# Mutating a minibinder against NADH-quinone oxidoreductase subunit C

The target is NADH-quinone oxidoreductase subunit C from Methylobacillus flagellatus.

Target sequence: MTRLEQLKQHLQDVFGNSITRLQECRNEVTIECQAPCLLEVANLLRDHKLLKFEQLIDLCGVDYADYGEGSWSGLRYATVYHFLSVSLNQRLRLRVFAPDDDFPVLPTVVDIWPVANWFERESFDLFGIMYEGHPDLRRLLTDYGFVGHPFRKDFPMIGNVEMRYDPERQRVVYQPVTIDPRNNVPRVIREEGFHHG

Starting binder sequence: GFEYLRFLFKSEEEFEEFLELMEEGDFEELQNFLDRVFPGPDSFSIVVRESLKRLFKKKQKKKR

Co-folded model of the target and the binder:
């Protein structure tokens, strides 16, 4: 039994009906689950002894509006997670569609893989997919009536991005910028020539 | 429904006000509400205001 065949078997054994699709292409396994199952699936992907996906190596939003030259009839927005198990030497892709095309929302996985904080912010900024429970989003929600501040003092230390509205995409796009976090210097929020899919 | 959007609001009263505006309000009333509830220039506030305006416009175009 090949390693991929073993991985597929382990995924079926652990998740059963919680995954709605399992496919193999180009030596990589992709699974899908529905948004309400995401957190249960994600916790097992990280912690189950046969899976042990310790690393989230990438998280990206996808917009299916133009897929198949417009023939796509499913949900428009998804988040695709790329996992690596260093200990078991295996990788996996997980695709989860946001259930509403007009305001796509998925649960955050930041409490499972902390690196998701940055990835989910990037996906949110590029595709408008909201991540419920994201620490920055939750802080902004709780501060709206009292503080309402876009400038987080610790944000500039790892490299800021500038926001720009892209009329063609009808969404905000990001550009890296360097800023001194101690000065609270206003950032340039609008700038062009950045982030391409 | 709009129940999946409840987490965006800090109180039940704000969410209920949003639901009333979506049903019976006009666009200007919605904009004033959104500017008050999501006031910042930050990306979260911008995306939420724009997304909720889009939902409102889609609801207004539903005529049948």
């Amino acid at each position: 039994m090949t390693r991929l065949e073993q991985l597929k078997q382990h995924l079926q054994d652990v998740f059963g009906n919680s995954i709605t699709r399992l496919q193999e292409c180009r030596n990589e396994v992709t699974i899908e689950c529905q948004a309400p199952c995401l957190l249960e699936v994600a916790n097992l992907l990280r912690d189950h002894k046969l899976l042990k996906f310790e690393q989230l190596i990438d998280l990206c939003g996808v917009d299916y509006a133009d897929y198949g030259e417009g023939s796509w009839s499913g949900l428009r927005y998804a988040t695709v997670y790329h996992f690596l198990s260093v200990s078991l030497n295996q990788r996996l892709r997980l695709r989860v569609f946001a259930p509403d095309d007009d305001f796509p929302v998925l649960p955050t996985v930041v409490d499972i893989w902390p690196v998701a904080n940055w990835f989910e912010r990037e996906s949110f900024d590029l595709f408008g997919i909201m991540y419920e429970g994201h620490p920055d989003l939750r802080r902004l929600l709780t501060d709206y009536g009292f503080v309402g501040h876009p400038f987080r003092k610790d944000f500039p230390m790892i490299g800021n991005v500038e926001m720009r509205y892209d009329p063609e995409r009808q969404r905000v796009v990001y550009q890296p910028v360097t800023i001194d976090p101690r000065n609270n210097v206003p950032r340039v929020i609008r700038e062009e020539g950045f982030h391409h899919g | 429904g709009f129940e999946y959007l409840r987490f965006l609001f800090k109180s039940e009263e704000e969410f209920e006000e949003f639901l009333e505006l979506m049903e019976e309000g006009d666009f200007e009333e919605l904009q004033n509400f959104l500017d008050r509830v999501f006031p910042g220039p930050d990306s979260f506030s911008i995306v939420v205001r724009e997304s909720l305006k889009r939902l409102f416009k889609k609801k207004q175009k539903k005529k049948r």

All structures and binding effects described here come from computation, not from measurement.

## 1. F7Y and V48W

The variant carrying F7Y and V48W is predicted to be a weaker binder than the starting design. Binder position 7, in helix 1, gains a hydroxyl, while position 48, in helix 4, trades a small branched side chain for a bulky indole. Neither design can be placed reliably on the target, so contacts cannot explain the loss. The starting sequence remains the template, meaning the best design so far and the one that receives the next mutations.

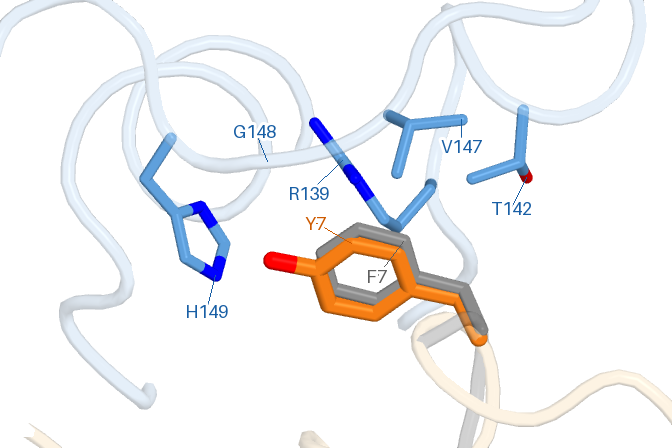
F7Y, with the old binder laid onto the new pose, showing the old side chain in gray, the new one in orange, and target residues including Arg139, Thr142 and His149 in blue. The close-ups each come from a single predicted structure, whose polar contacts are dashed; only those that persist from model to model count as bonds in the text.

## 2. S43R, F44Y and L52A

When you put S43R, F44Y and L52A into the binder, predicted affinity for the target holds about level. These mutations give helix 4 a positive charge, a more polar ring and less bulk at position 52. The binding mode remains uncertain, and the template is unchanged.

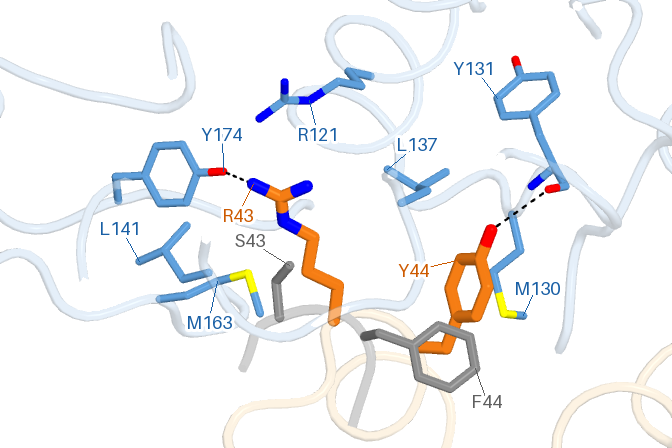
S43R and F44Y, with target residues including Arg121, Met130, Tyr131 and Leu137.

## 3. L8I

What L8I produces is essentially unaltered binding in the model. Isoleucine keeps the size and hydrophobicity of leucine at this helix 1 position but branches closer to the backbone. There is still no dependable pose to interpret, and the template keeps Leu8.

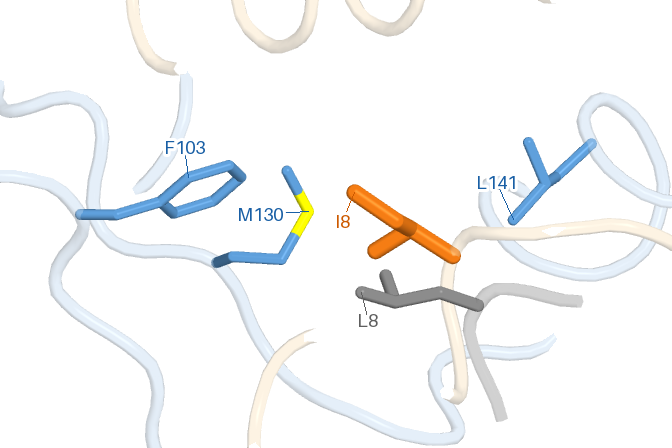
L8I, with target residues Phe103, Met130 and Leu141.

## 4. Y4N

The Y4N variant is computed to bind about as well as the template. A large aromatic side chain in helix 1 becomes a small amide. Because neither design has a well-defined placement, the tie says little about what tyrosine could do in a settled interface. Tyr4 stays.

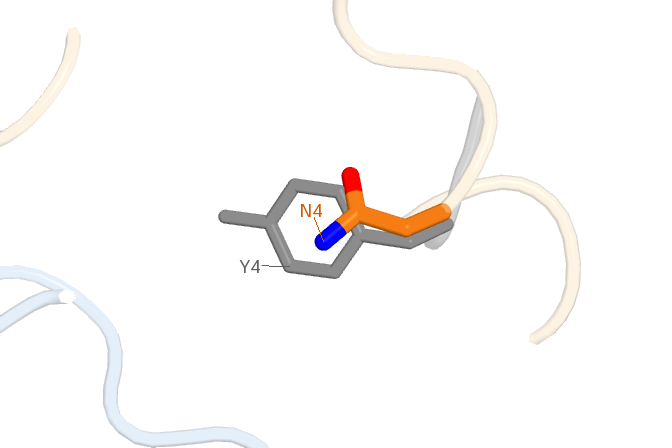
Y4N, with the old binder laid onto the new pose and no target residue near enough to draw.

## 5. P41N

With P41N in the binder, predicted affinity rises, and this design becomes the template. The binder now adopts a credible pose, yet Asn41, in the loop before helix 4, makes no consistent contact with the target.

The benefit is therefore probably indirect. Proline restricts the backbone, and asparagine may let the loop bend in a way that presents the helices better.

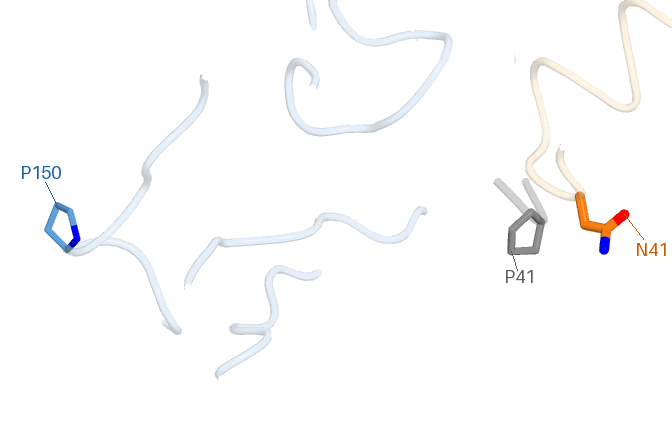
P41N, with target residue Pro150.

## 6. F7R

F7R produces far weaker predicted binding. In the template, the binder's Phe7 rests against target Val105, Met130 and Glu132, all on strands. With arginine there, the complex loses its reliable pose.

Valine and methionine offer a nonpolar surface that suits a phenyl ring and probably compensates poorly for stripping water from a charged group, even with a glutamate nearby. Phe7 is retained.

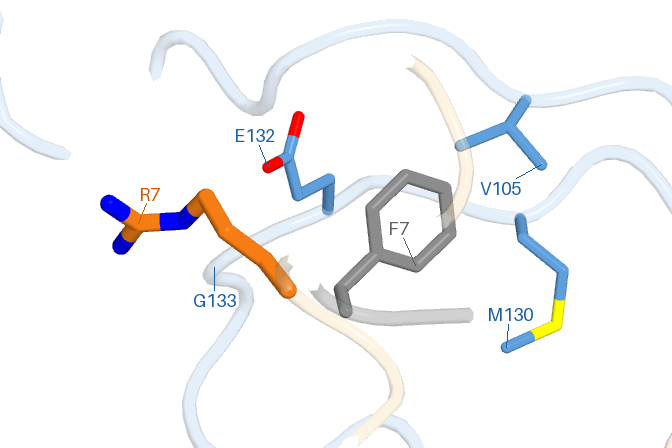
F7R, with target residues Val105, Met130, Glu132 and Gly133.

## 7. S43Y

The S43Y variant is modelled as a slightly weaker binder than the template. The binder's Ser43 only grazes Phe124 and Asp125 on a target helix. A larger residue could in principle reach further, but the tyrosine design has no trustworthy placement, leaving the small loss unexplained. The mutation is dropped.

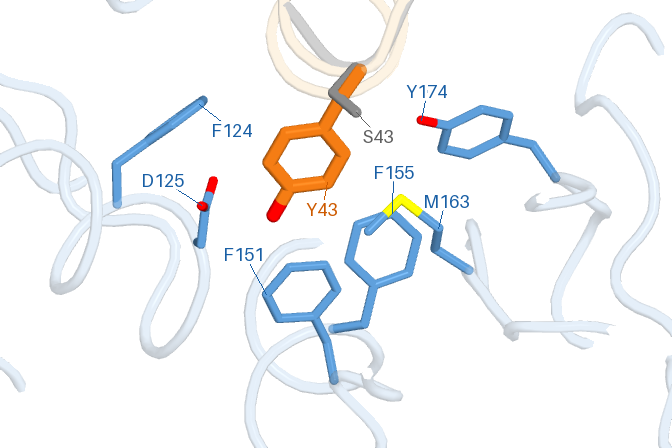
S43Y, with the old binder laid onto the new pose and target residues including Phe124, Asp125 and Phe151.

## 8. F44Y, L52A and K62E

When you introduce F44Y, L52A and K62E together, predicted affinity rises sharply, and all three enter the template. The binder's Tyr44 keeps the contacts that phenylalanine makes with target Met130, Leu137 and Arg138, and adds Phe124. Ala52 only brushes target Phe103, where leucine packs against it. Position 62 has no lasting contact before or after its charge reversal.

Elsewhere, binder Val48 now meets Phe103, and binder Tyr4 gives up its packing and hydrogen bond with target Asp100 to bond with the Phe103 backbone. The smaller residue at 52 may let the helices settle differently, but no mutation can be credited alone. F44Y and L52A also appear in design 2 without a gain, so their effect may depend on the accompanying sequence.

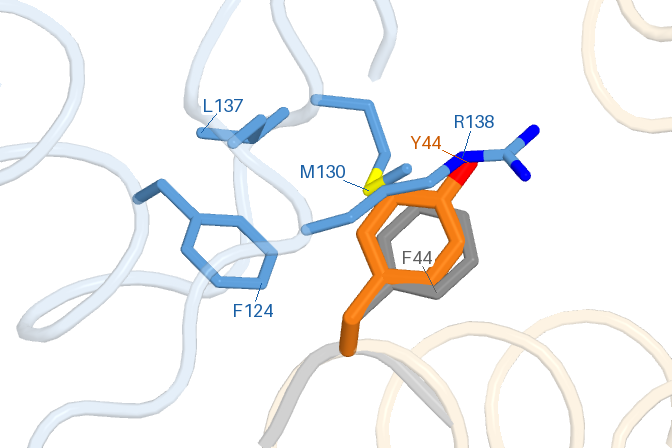
F44Y, with the old binder laid onto the new pose and target residues Phe124, Met130, Leu137 and Arg138.

## 9. F27L and S43R

What F27L and S43R produce is tighter predicted binding, and both are carried forward. Binder Ser43 merely skims target Arg121, Phe124 and Asp125, whereas Arg43 lies against Phe124 and hydrogen-bonds to the Asp125 backbone. Arginine can do both because it has a long aliphatic stem and a hydrogen-donating tip.

Position 27, in helix 3, makes no stable target contact as either residue. The pose also shifts, however, so an indirect contribution from F27L cannot be excluded.

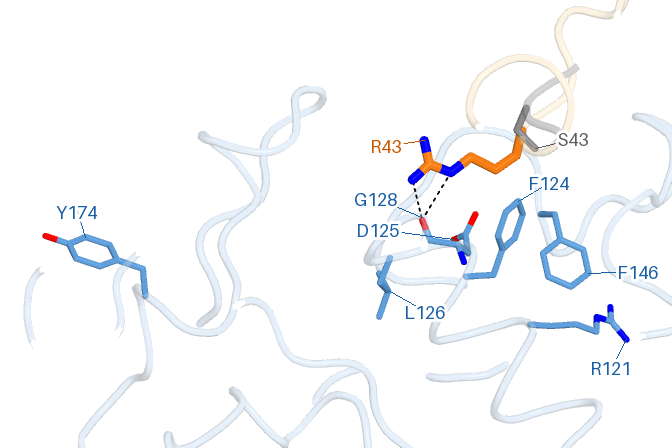
S43R, with target residues including Arg121, Phe124, Asp125 and Gly128.

## 10. L55M

The L55M variant is much the same as the template in predicted binding. Both side chains pack from helix 4 against the target's loop residues Asp102 and Phe103, suggesting that either medium-sized hydrophobic residue serves. Binder Arg43 picks up packing against target Asp125 without evident benefit. The template keeps Leu55.

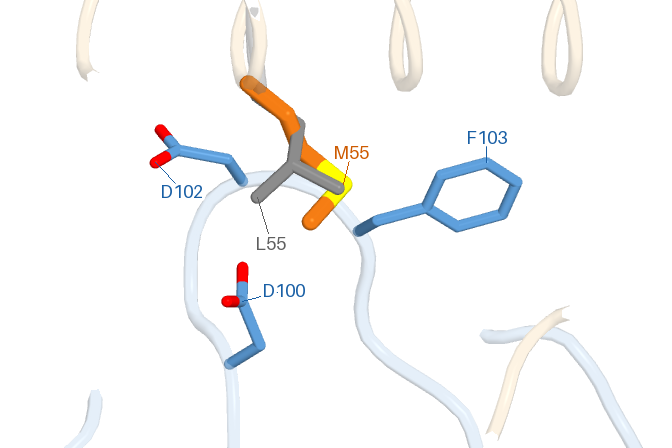
L55M, with target residues Asp100, Asp102 and Phe103.

## 11. R43N

When R43N goes into the binder, computed affinity holds. Asn43 hydrogen-bonds to target Asp125 but lacks arginine's packing against Phe124. Meanwhile, target Arg138 gains a hydrogen bond to the backbone of binder Leu8 and comes close to binder Lys10, another positive charge. These gains and losses may roughly cancel. Arg43 stays, although its charge appears dispensable.

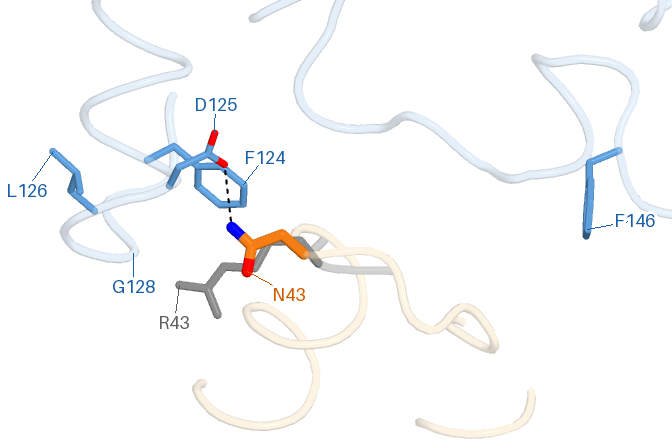
R43N, with target residues including Phe124, Asp125 and Leu126.

## 12. Y4M, L5Y and A52W

Together, Y4M, L5Y and A52W produce far weaker modelled binding. The template's Tyr4 hydrogen-bonds to the backbone of target Phe103 and lies against Val105, whereas Met4 has no hydroxyl and makes only glancing contact with Pro99 and Asp100. Binder Tyr5 takes over both of Tyr4's interactions while keeping leucine's contact with Phe103. Trp52, like the alanine it replaces, also sits against Phe103.

The pose shifts, and binder Phe7 loses target Met130. Binder Gln31 gains a hydrogen bond to target Arg169, and binder Asp35 a salt bridge to Arg171, while binder Lys10 approaches the like-charged Arg138. New contacts thus need not mean a better design. Crowding around Phe103 is a plausible cause, though the mutations are not tested separately. None is kept.

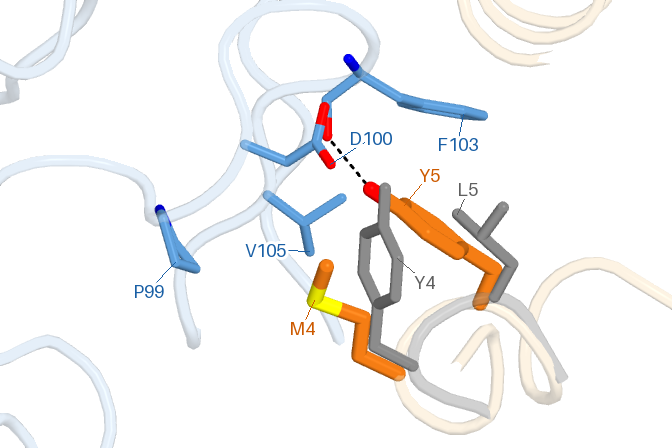
L5Y and Y4M, with the old binder laid onto the new pose and target residues Pro99, Asp100, Phe103 and Val105.

## 13. R43L

The R43L variant is expected to bind about as well as the template. Leucine loses the hydrogen bond to the target's Asp125 backbone but packs against Phe124, Asp125, Leu140, Met163 and Val172, and its own backbone bonds to Tyr144. Binder Asp42 also meets Tyr144, while binder Glu50 and Arg54 reach target Tyr165.

On the other side of the balance, binder Phe7 loses target Met130. The contacts do not clearly explain why the broader footprint brings no gain. The template keeps Arg43.

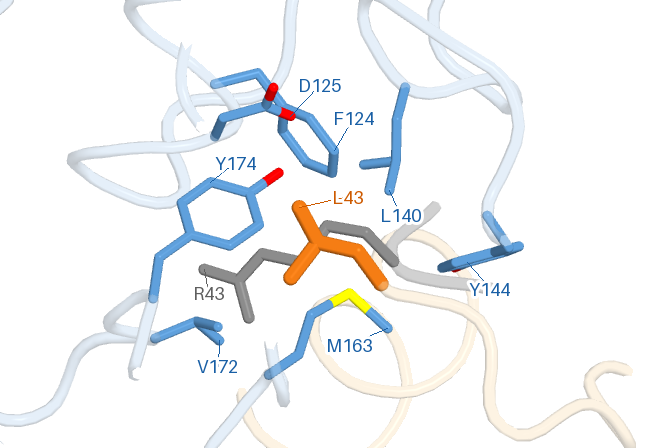
R43L, with target residues including Phe124, Leu140, Tyr144, Met163 and Val172.

## 14. K58H

When you put K58H into the binder, predicted affinity rises, and the mutation is kept. In helix 4, Lys58 packs against target Asp102 and forms a salt bridge with it. His58 preserves the packing and makes a hydrogen bond instead.

Exposed salt bridges often contribute little, because water already stabilizes both charges. The shorter histidine may give up less flexibility on binding, although the contacts alone do not establish this.

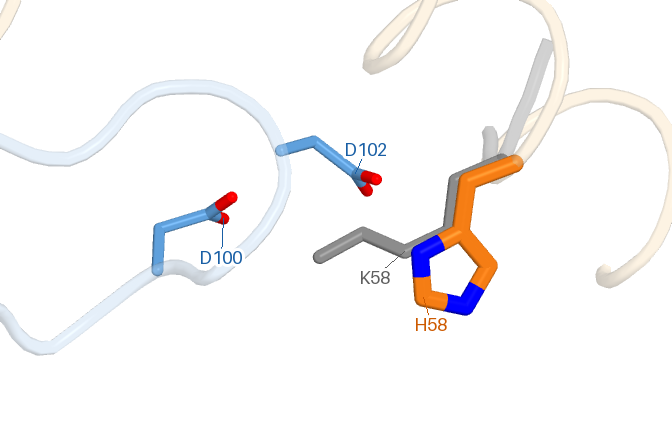
K58H, with target residues Asp100 and Asp102.

## What this target wants from a binder

The best design overall is design 14, carrying F27L, P41N, S43R, F44Y, L52A, K58H and K62E. It is predicted to bind far better than the start, with a confidently modelled interface.

Its sequence is: GFEYLRFLFKSEEEFEEFLELMEEGDLEELQNFLDRVFPGNDRYSIVVRESAKRLFKHKQKEKR

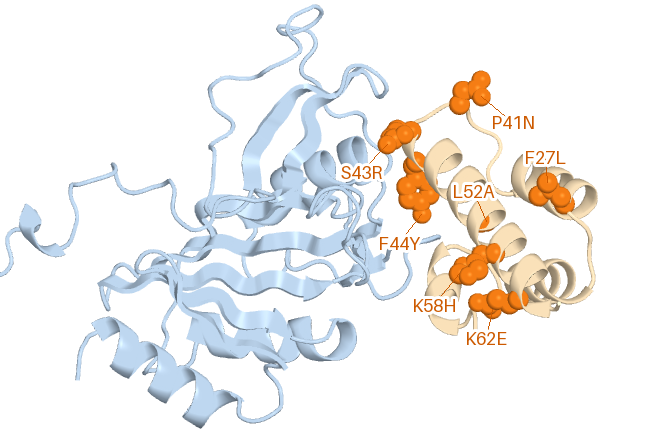
The whole final complex, with the target pale blue, the binder pale orange and the side chains that differ from the start as orange spheres.

In binder helix 1, the predictions favor aromatic and hydrophobic side chains. Phe7 covers target Val105, Met130 and Glu132. Tyr4 packs against Asp100 and Val105 and hydrogen-bonds to the backbone of Phe103, a target residue that binder Leu5 and Leu8 also contact.

In helix 4, they favor tyrosine at 44 against target Phe124, Met130, Leu137 and Arg138, with binder Val47 against Phe124 and Gly128. Further along, binder Ser51, Arg54, Leu55 and His58 engage the target's Asp102 and Phe103 loop. Position 55 accepts leucine or methionine, and position 58 does better with a hydrogen-bonding histidine than with lysine. Position 43 is permissive, with arginine, asparagine and leucine faring alike. In the preceding loop, asparagine is preferred to proline at 41.

The predictions argue against arginine at 7 and, mildly, tyrosine at 43. They also disfavor replacing Tyr4 while enlarging positions 5 and 52 around the target's Phe103.